Scientist: How does a small helical binder grip a surface of alanines, valines and leucines that is bordered by charged side chains? That is the problem at this site on a tetratricopeptide repeat protein from Actinomycetes.

The target sequence is: MSSSVLEVVVTDNDPTVDRAAVRAVEELALATAVRRADWLSQGYCHLALGLACRELGDHKRARQQLAEGAYILRALGVDTAVPVS

The starting minibinder is: MILYFARAMVLLYRMKKGRISPREARREFEEIIREAREYLESIPPEERPPADDSLYNALVDLYEEVFESQ

Co-folded model of the target and the binder:
């Protein structure tokens, strides 16, 4: 019997993700990027949200956020294939 | 820099869910900012991607919005 496996499943399992809490975090993060009036910040904010959603187990939101970020950065001419580190 | 911002967002989610206390969350967020600053300071200013500066400033703004709101 694996209680630690059960805890991991709860953490990694989509059914327990609080989508309202995810949306609240998304709104806060995007509001700060919008206040900076900076499309580059918005594009990268979406990428960061995508990574966060993936870690939280909200894989649908993760794909949507990564796609939005990539779209904005391509429109700005930024090469999203090169890691920024 | 994107990874630091992503870590901060995950942290805020966990605080909102009650998984960590606001005091612990504040401490961890400050640590993320410190690590992000050290990363930026390791890159010559003329070689820094413009997005990294913008994301760092957005990270600090988010911290202030959540913990220092004025």
């Amino acid at each position: 019997m694996s209680s630690s496996v059960l805890e991991v499943v709860v953490t990694d399992n989509d059914p327990t993700v609080d989508r309202a809490a995810v949306r609240a975090v998304e709104e806060l993060a995007l509001a700060t990027a919008v206040r900076r009036a900076d499309w580059l910040s918005q594009g990268y904010c979406h990428l960061a949200l995508g990574l966060a959603c993936r870690e939280l187990g909200d894989h649908k939101r993760a794909r949507q956020q990564l796609a939005e970020g990539a779209y904005i950065l391509r429109a700005l001419g930024v090469d999203t294939a090169v890691p920024v580190s | 820099m994107i990874l630091y911002f992503a870590r901060a967002m995950v942290l805020l989610y966990r605080m909102k869910k009650g998984r960590i206390s606001p005091r612990e969350a504040r401490r961890e967020f400050e640590e993320i900012i410190r690590e992000a600053r050290e990363y930026l300071e390791s890159i010559p200013p003329e070689e820094r991607p413009p997005a990294d500066d913008s994301l760092y400033n957005a990270l600090v703004d988010l911290y202030e919005e959540v913990f220092e709101s004025q």

Colleague: Its first and third helices face the target, offering both nonpolar and charged groups. The structures and all effects on binding here are computed, not measured.

Scientist: The first trial is K16P+R19V+L55E. Binder Lys16 touches target Ala21 and Ala24, Leu55 touches target Tyr44, and Arg19 has no lasting contact.

Colleague: The modelled interface deteriorates sharply, leaving no reliable pose. Proline may disrupt the first helix, and glutamate may suit the aromatic surface poorly.

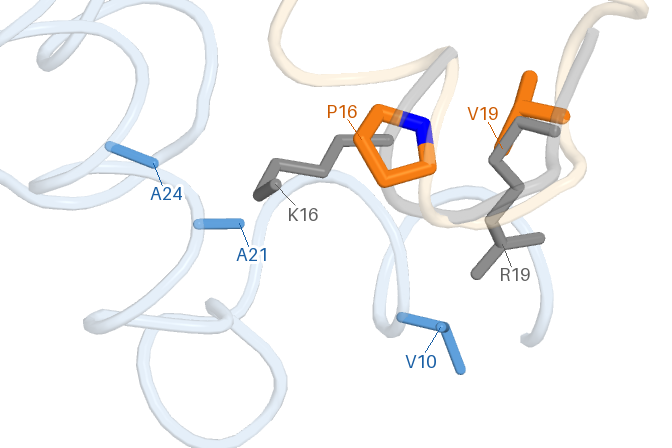
K16P and R19V, overlaid on the earlier pose near target Ala21 and Ala24, with old side chains gray, new ones orange and target residues blue. Throughout, dashed lines are the polar contacts of just the one model drawn; the text follows the consensus of the predictions, so the two can differ.

Scientist: What about Y13H+D61E? Binder Tyr13 contacts target Asp18, Ala21, Val22 and Leu56 and hydrogen-bonds to the Asp18 backbone. Asp61 forms a salt bridge with target Arg36.

Colleague: The pair is predicted to be strongly deleterious, and the binder's placement becomes uncertain. Histidine may fill the tyrosine's space poorly, or the longer acid may misalign.

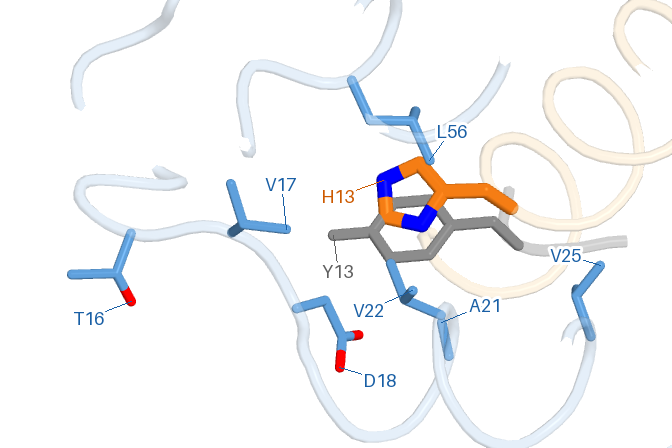
Y13H with target Asp18, Ala21, Val22 and Leu56.

Scientist: Next is A51S+D61N. Binder Ala51 rests against target Leu40 and Tyr44, while Asp61 pairs with target Arg36.

Colleague: The modelled interface deteriorates badly, with no dependable pose. Putting a hydroxyl in a nonpolar contact and removing a complementary charge are both plausible costs.

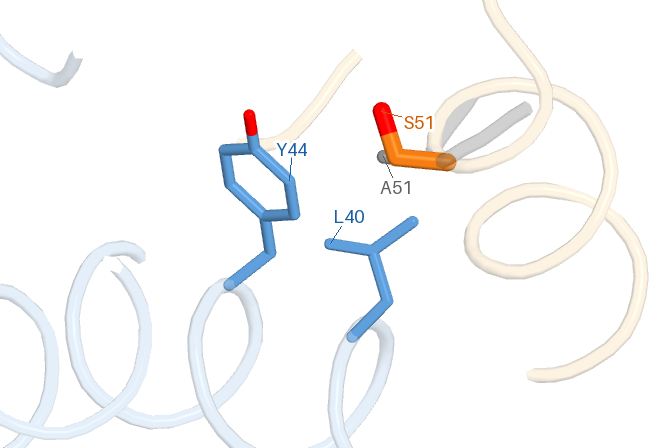
A51S, overlaid on the earlier pose beside target Leu40 and Tyr44.

Scientist: And A6M+L12W+K16L+D61K? In that order, the old residues touch target Ala48, Val25, the Ala21 and Ala24 pair, and Arg36.

Colleague: They are predicted to be highly deleterious, and no clear pose emerges. Lys61 could repel target Arg36, and the bulkier side chains could crowd the interface.

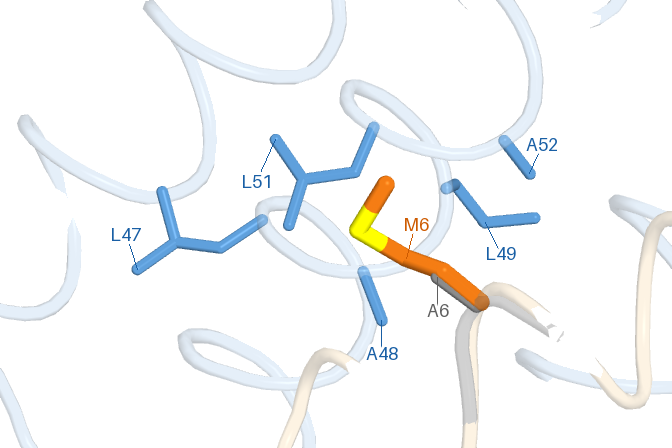
A6M, overlaid on the earlier pose near target Ala48, Leu51 and Ala52.

Scientist: Consider F5I+D52E+L55Y+L62M. Binder Phe5 meets target Ala48, Leu55 meets target Tyr44, and Leu62 meets target Leu28. Asp52 has no regular partner.

Colleague: The modelled interface deteriorates severely. With three packing residues reshaped and no trustworthy pose, the cause stays open.

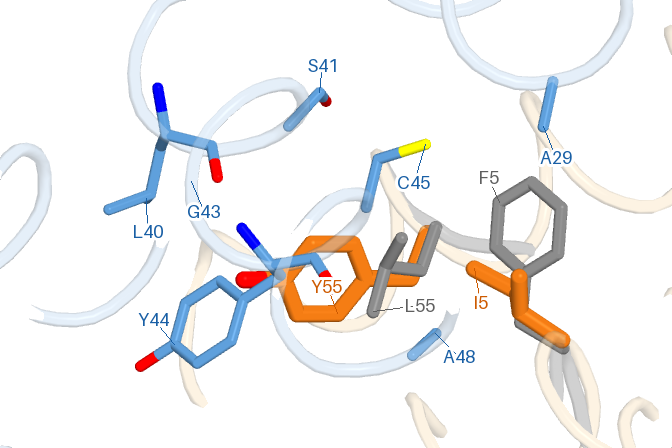
L55Y and F5I, overlaid on the earlier pose near target Tyr44 and Ala48.

Scientist: How does Y13S+N57E+A58S fare? Binder Tyr13 covers the patch around target Val22, Asn57 lies against target Arg36, and Ala58 grazes target Thr32 and Arg36.

Colleague: It is predicted to be very deleterious, with no convincing pose. Both variants that shrink Tyr13 fare badly, suggesting its ring matters, though neither changes it alone.

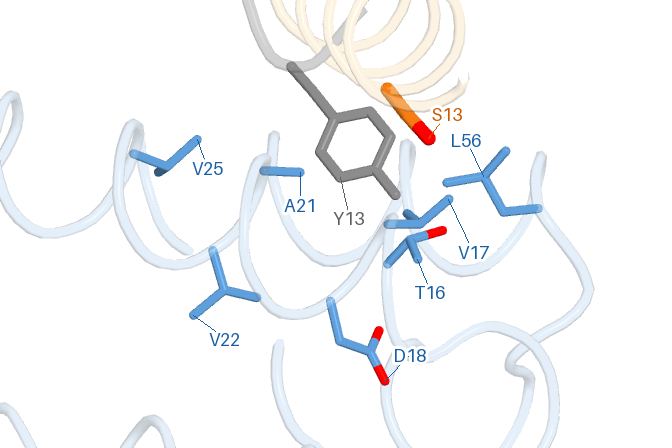
Y13S with target Asp18, Ala21, Val22 and Leu56.

Scientist: Take L55M+N57D, where binder Leu55 contacts target Tyr44 and Asn57 contacts target Arg36.

Colleague: The modelled interface improves, and this becomes the working design. Met55 keeps the tyrosine contact, while Asp57 adds a salt bridge to target Arg36. That charge pairing is a likely reason, although methionine may contribute.

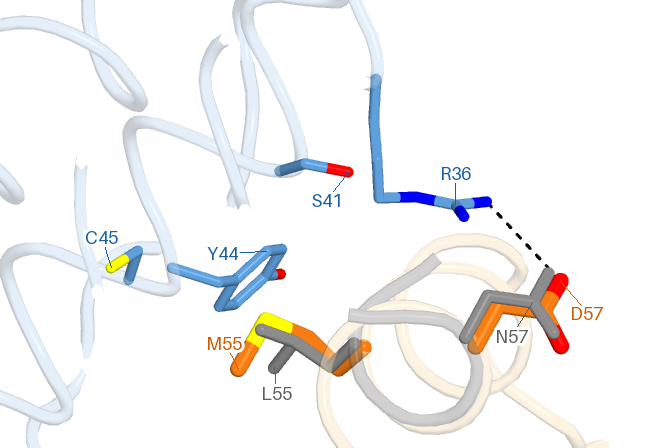
L55M and N57D with target Arg36 and Tyr44.

Scientist: From there, what does I2V+D57N do? Binder Ile2 sits against target Tyr44, Leu47 and Ala48, and Asp57 has that salt bridge.

Colleague: The modelled interface deteriorates greatly, and the pose is unresolved. Asparagine gives up the charge, but the starting design has it too, so the shorter Val2 may also matter.

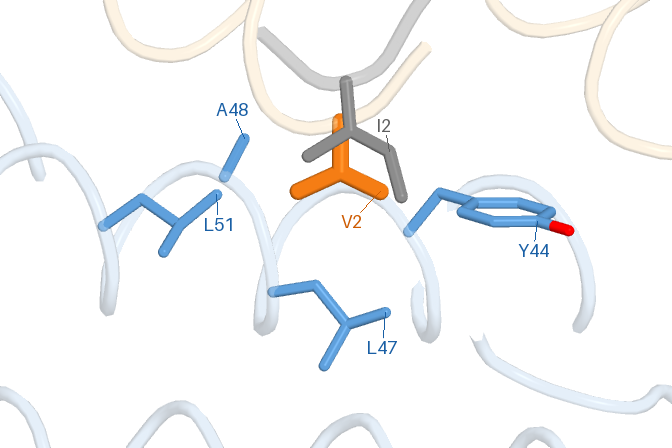
I2V with target Tyr44, Leu47, Ala48 and Leu51.

Scientist: Now M9F+L12M. Binder Met9 nestles among target Val25, Ala29, Ala48, Leu49 and Ala52, while Leu12 only brushes target Val25.

Colleague: This is predicted to be roughly neutral, so the working design stands. Phe9 keeps the same partners, Met12 reaches target Val25 and Leu28, and Ala58 meets target Arg36. However, binder Asp57 loses its salt bridge and Ala6 loses target Ala48, perhaps cancelling the gains.

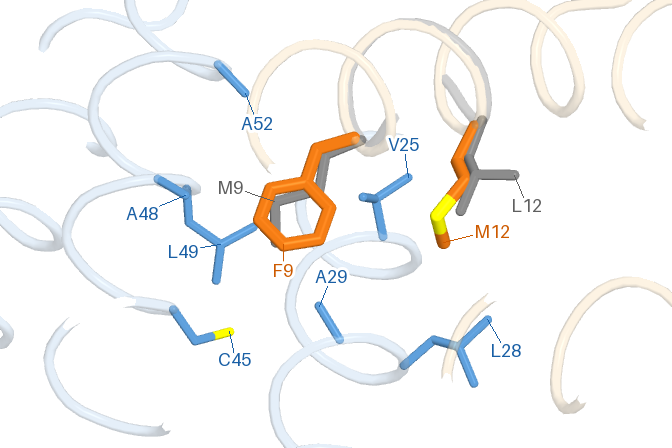
M9F and L12M with target Val25, Leu28, Ala48 and Leu49.

Scientist: What of V10I+K16F+K17A+F29Y? Binder Val10 touches target Ala52, Glu55 and Leu56, Lys16 touches target Ala24, and Lys17 forms a salt bridge with target Asp18. Phe29 makes no persistent contact.

Colleague: The set is predicted to be beneficial and is carried forward. Phe16 spreads over target Ala21, Ala24, Val25 and Leu28, and Ile10 keeps valine's partners. Ala17 still touches target Asp18, without the bridge, and Tyr29 stays off the interface. Covering that nonpolar patch with a ring may outweigh the lost charge pair, though neighbouring contacts shift too.

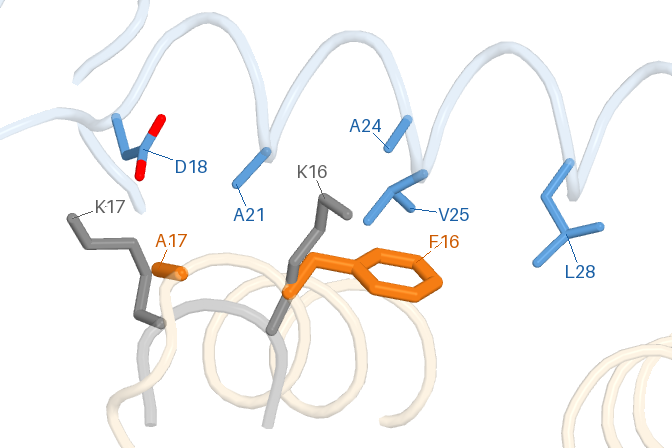
K16F and K17A with target Asp18, Ala21, Ala24, Val25 and Leu28.

Scientist: Then comes A6W+S54Q+M55L. Binder Ala6 faces target Ala48, Ser54 lightly touches target Arg36, Asp38, Leu40 and Ser41, and Met55 contacts target Tyr44.

Colleague: The modelled interface deteriorates steeply, with no credible pose. Leu55 is accommodated in the starting design, so crowding by tryptophan or glutamine seems likelier.

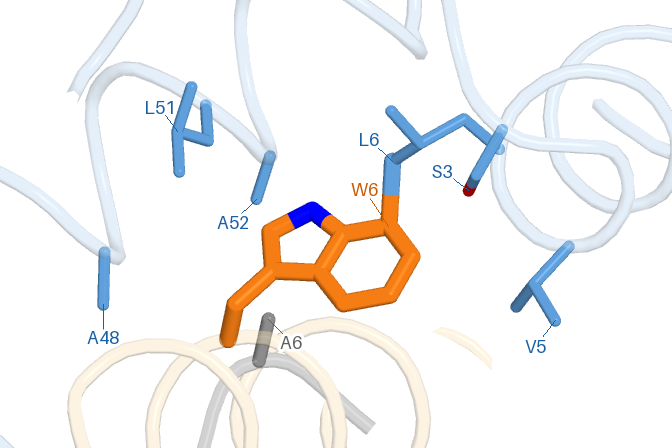
A6W with target Ala48, Leu51 and Ala52.

Scientist: And M9F+F16Y+A58G+V66L? Binder Met9 contacts target Val25, Ala48 and Leu49, and Phe16 covers the patch around target Ala24. Ala58 skims target Arg36, and Val66 touches target Leu28.

Colleague: The combination is predicted to be strongly deleterious. Phe9 adds target Ala29 and Cys45, while Tyr16 and Leu66 keep their partners, though binder Phe5 loses target Cys45 and Leu62 loses target Ala29. These shifts hardly explain so large a drop. Gly58, still barely in contact, might destabilize its helix.

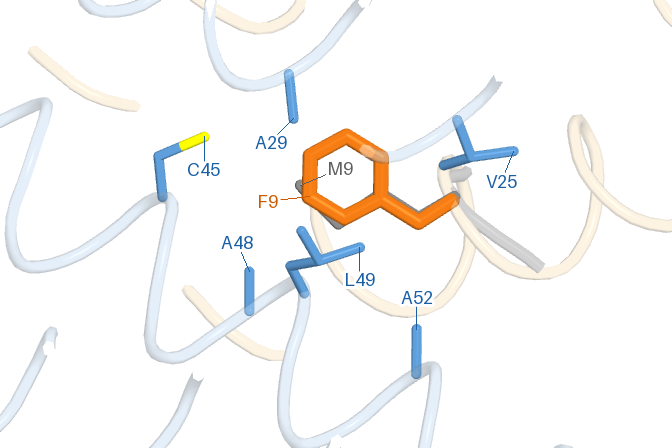
M9F with target Val25, Ala29, Cys45, Ala48 and Leu49.

Scientist: How about M9F+I10R+F16R? Binder Met9 and Phe16 both touch target Val25, and Ile10 contacts target Ala52, Glu55 and Leu56.

Colleague: The modelled interface deteriorates drastically and has no settled pose. Phe9 appears in a neutral variant, so arginines on largely nonpolar surfaces are the stronger suspects.

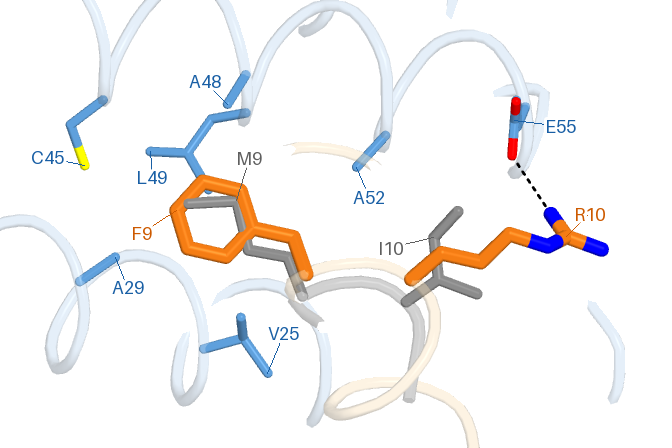
M9F and I10R with target Val25, Ala48, Ala52 and Glu55.

Scientist: Next, I2N+E65P. Binder Ile2 lies against target Leu47, Ala48 and Leu51. Glu65 touches target Leu28 and pairs with target Arg35.

Colleague: These are predicted to be highly deleterious, leaving the placement uncertain. Asparagine is probably a poor match for leucines, while proline removes a charge and may distort the third helix.

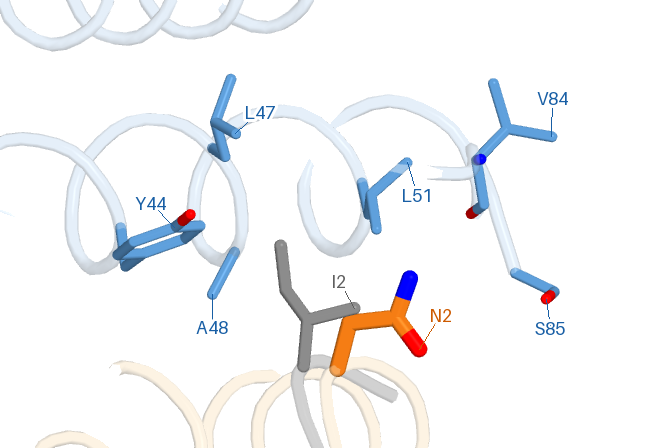
I2N, overlaid on the earlier pose near target Leu47, Ala48 and Leu51.

Scientist: What happens with F5L+Y39F+A58L? Binder Phe5 contacts target Cys45 and Ala48, Tyr39 has no stable contact, and Ala58 scarcely reaches target Arg36.

Colleague: The modelled interface improves, giving a new working design. Leu58 fits among target Thr32, Ala33, Arg36 and Cys45, and binder Ser54 hydrogen-bonds to target Asp38. Leu5 keeps only target Ala48, and Phe39 stays clear. Leu58 probably fills vacant space, perhaps helped by the smaller Leu5.

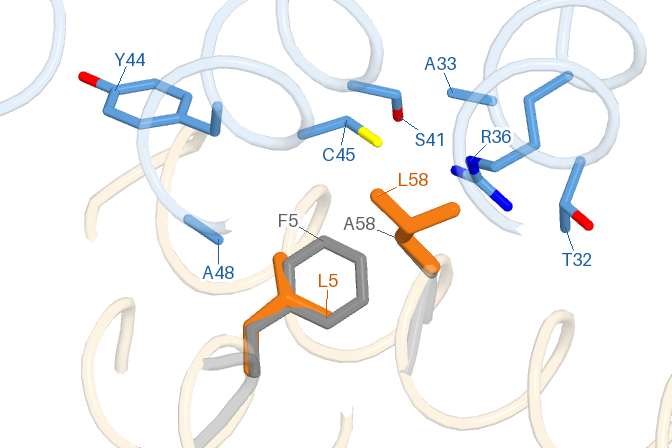
A58L and F5L with target Thr32, Ala33, Arg36, Cys45 and Ala48.

Scientist: Consider A6V+D57I+L58A+E65R. Binder Ala6 grazes target Ala48, Leu51 and Ala52, and Leu58 occupies the space by target Thr32. Asp57 and Glu65 pair with target Arg36 and Arg35, respectively.

Colleague: Together they are predicted to be very deleterious. Val6 packs more fully, but Ala58 makes only faint contact, and Ile57 touches target Arg36 without a salt bridge. Arg65 hydrogen-bonds to target Thr32 yet brings positive charge near target Arg35. Lost packing and poorer charge matching probably combine.

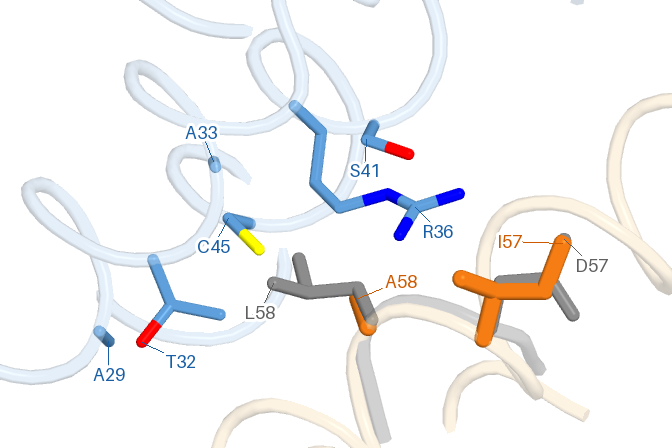
L58A and D57I with target Thr32, Ala33, Arg36 and Cys45.

Scientist: And P50G+A51V+D57E+V66I? Binder Pro50 has no consistent partner, Ala51 touches target Tyr44, Asp57 pairs with target Arg36, and Val66 brushes target Leu28.

Colleague: The modelled interface deteriorates, though less dramatically. Val51 keeps the tyrosine contact, and Ile66 packs against target Leu28. Glu57 retains the salt bridge but loses its packing, and binder Ser54 loses its hydrogen bond to target Asp38. The start of the third helix may be shifting.

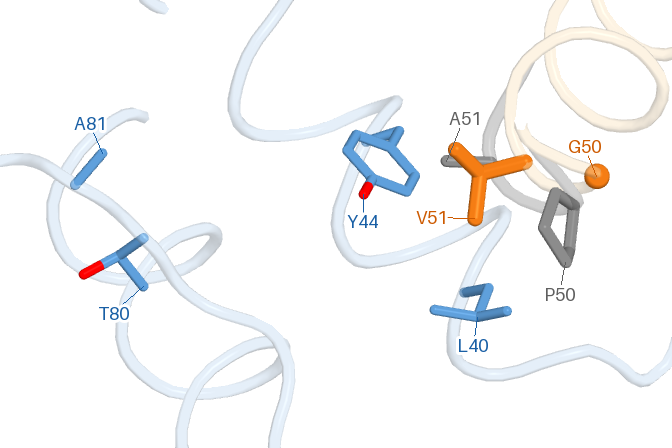
A51V and P50G with target Leu40 and Tyr44.

Scientist: Which design is best overall?

Colleague: The one carrying F5L+V10I+K16F+K17A+F29Y+Y39F+L55M+N57D+A58L. Its predicted interface is confident and far better than the starting one.

Its sequence is: MILYLARAMILLYRMFAGRISPREARREYEEIIREAREFLESIPPEERPPADDSMYDLLVDLYEEVFESQ

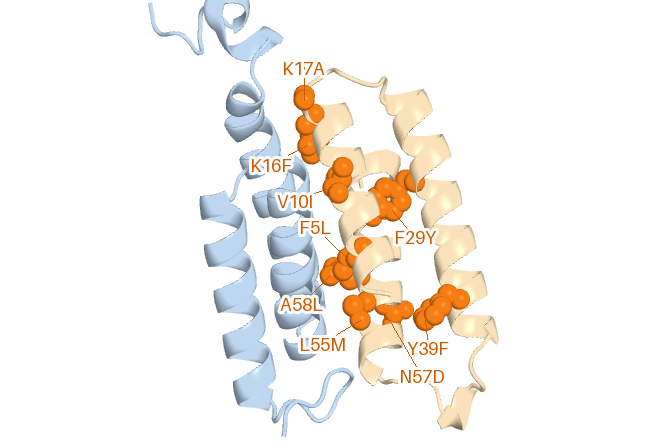
The final complex, with the target pale blue, the binder pale orange and the changed side chains as orange spheres.

Scientist: So what does this target want from a binder?

Colleague: The predictions favor a nonpolar first helix, with binder Ile2, Leu5, Met9 and Ile10 along the target helix bearing Ala48 and Ala52, and aromatic Tyr13 and Phe16 over the surface around target Ala21. On the binder's third helix, they favor small Ala51 and flexible Met55 against target Tyr44, Ser54 beside target Asp38, and leucines at 58 and 62 around target Thr32. Acidic binder residues at 57, 61 and 65 complement target Arg36 and Arg35.

They disfavor proline or glycine within the contacting helices, much larger residues at binder position 6, polar replacements at the nonpolar contacts, and positive charge facing the target's arginines. Every trial combines mutations, so each single-position preference remains an inference.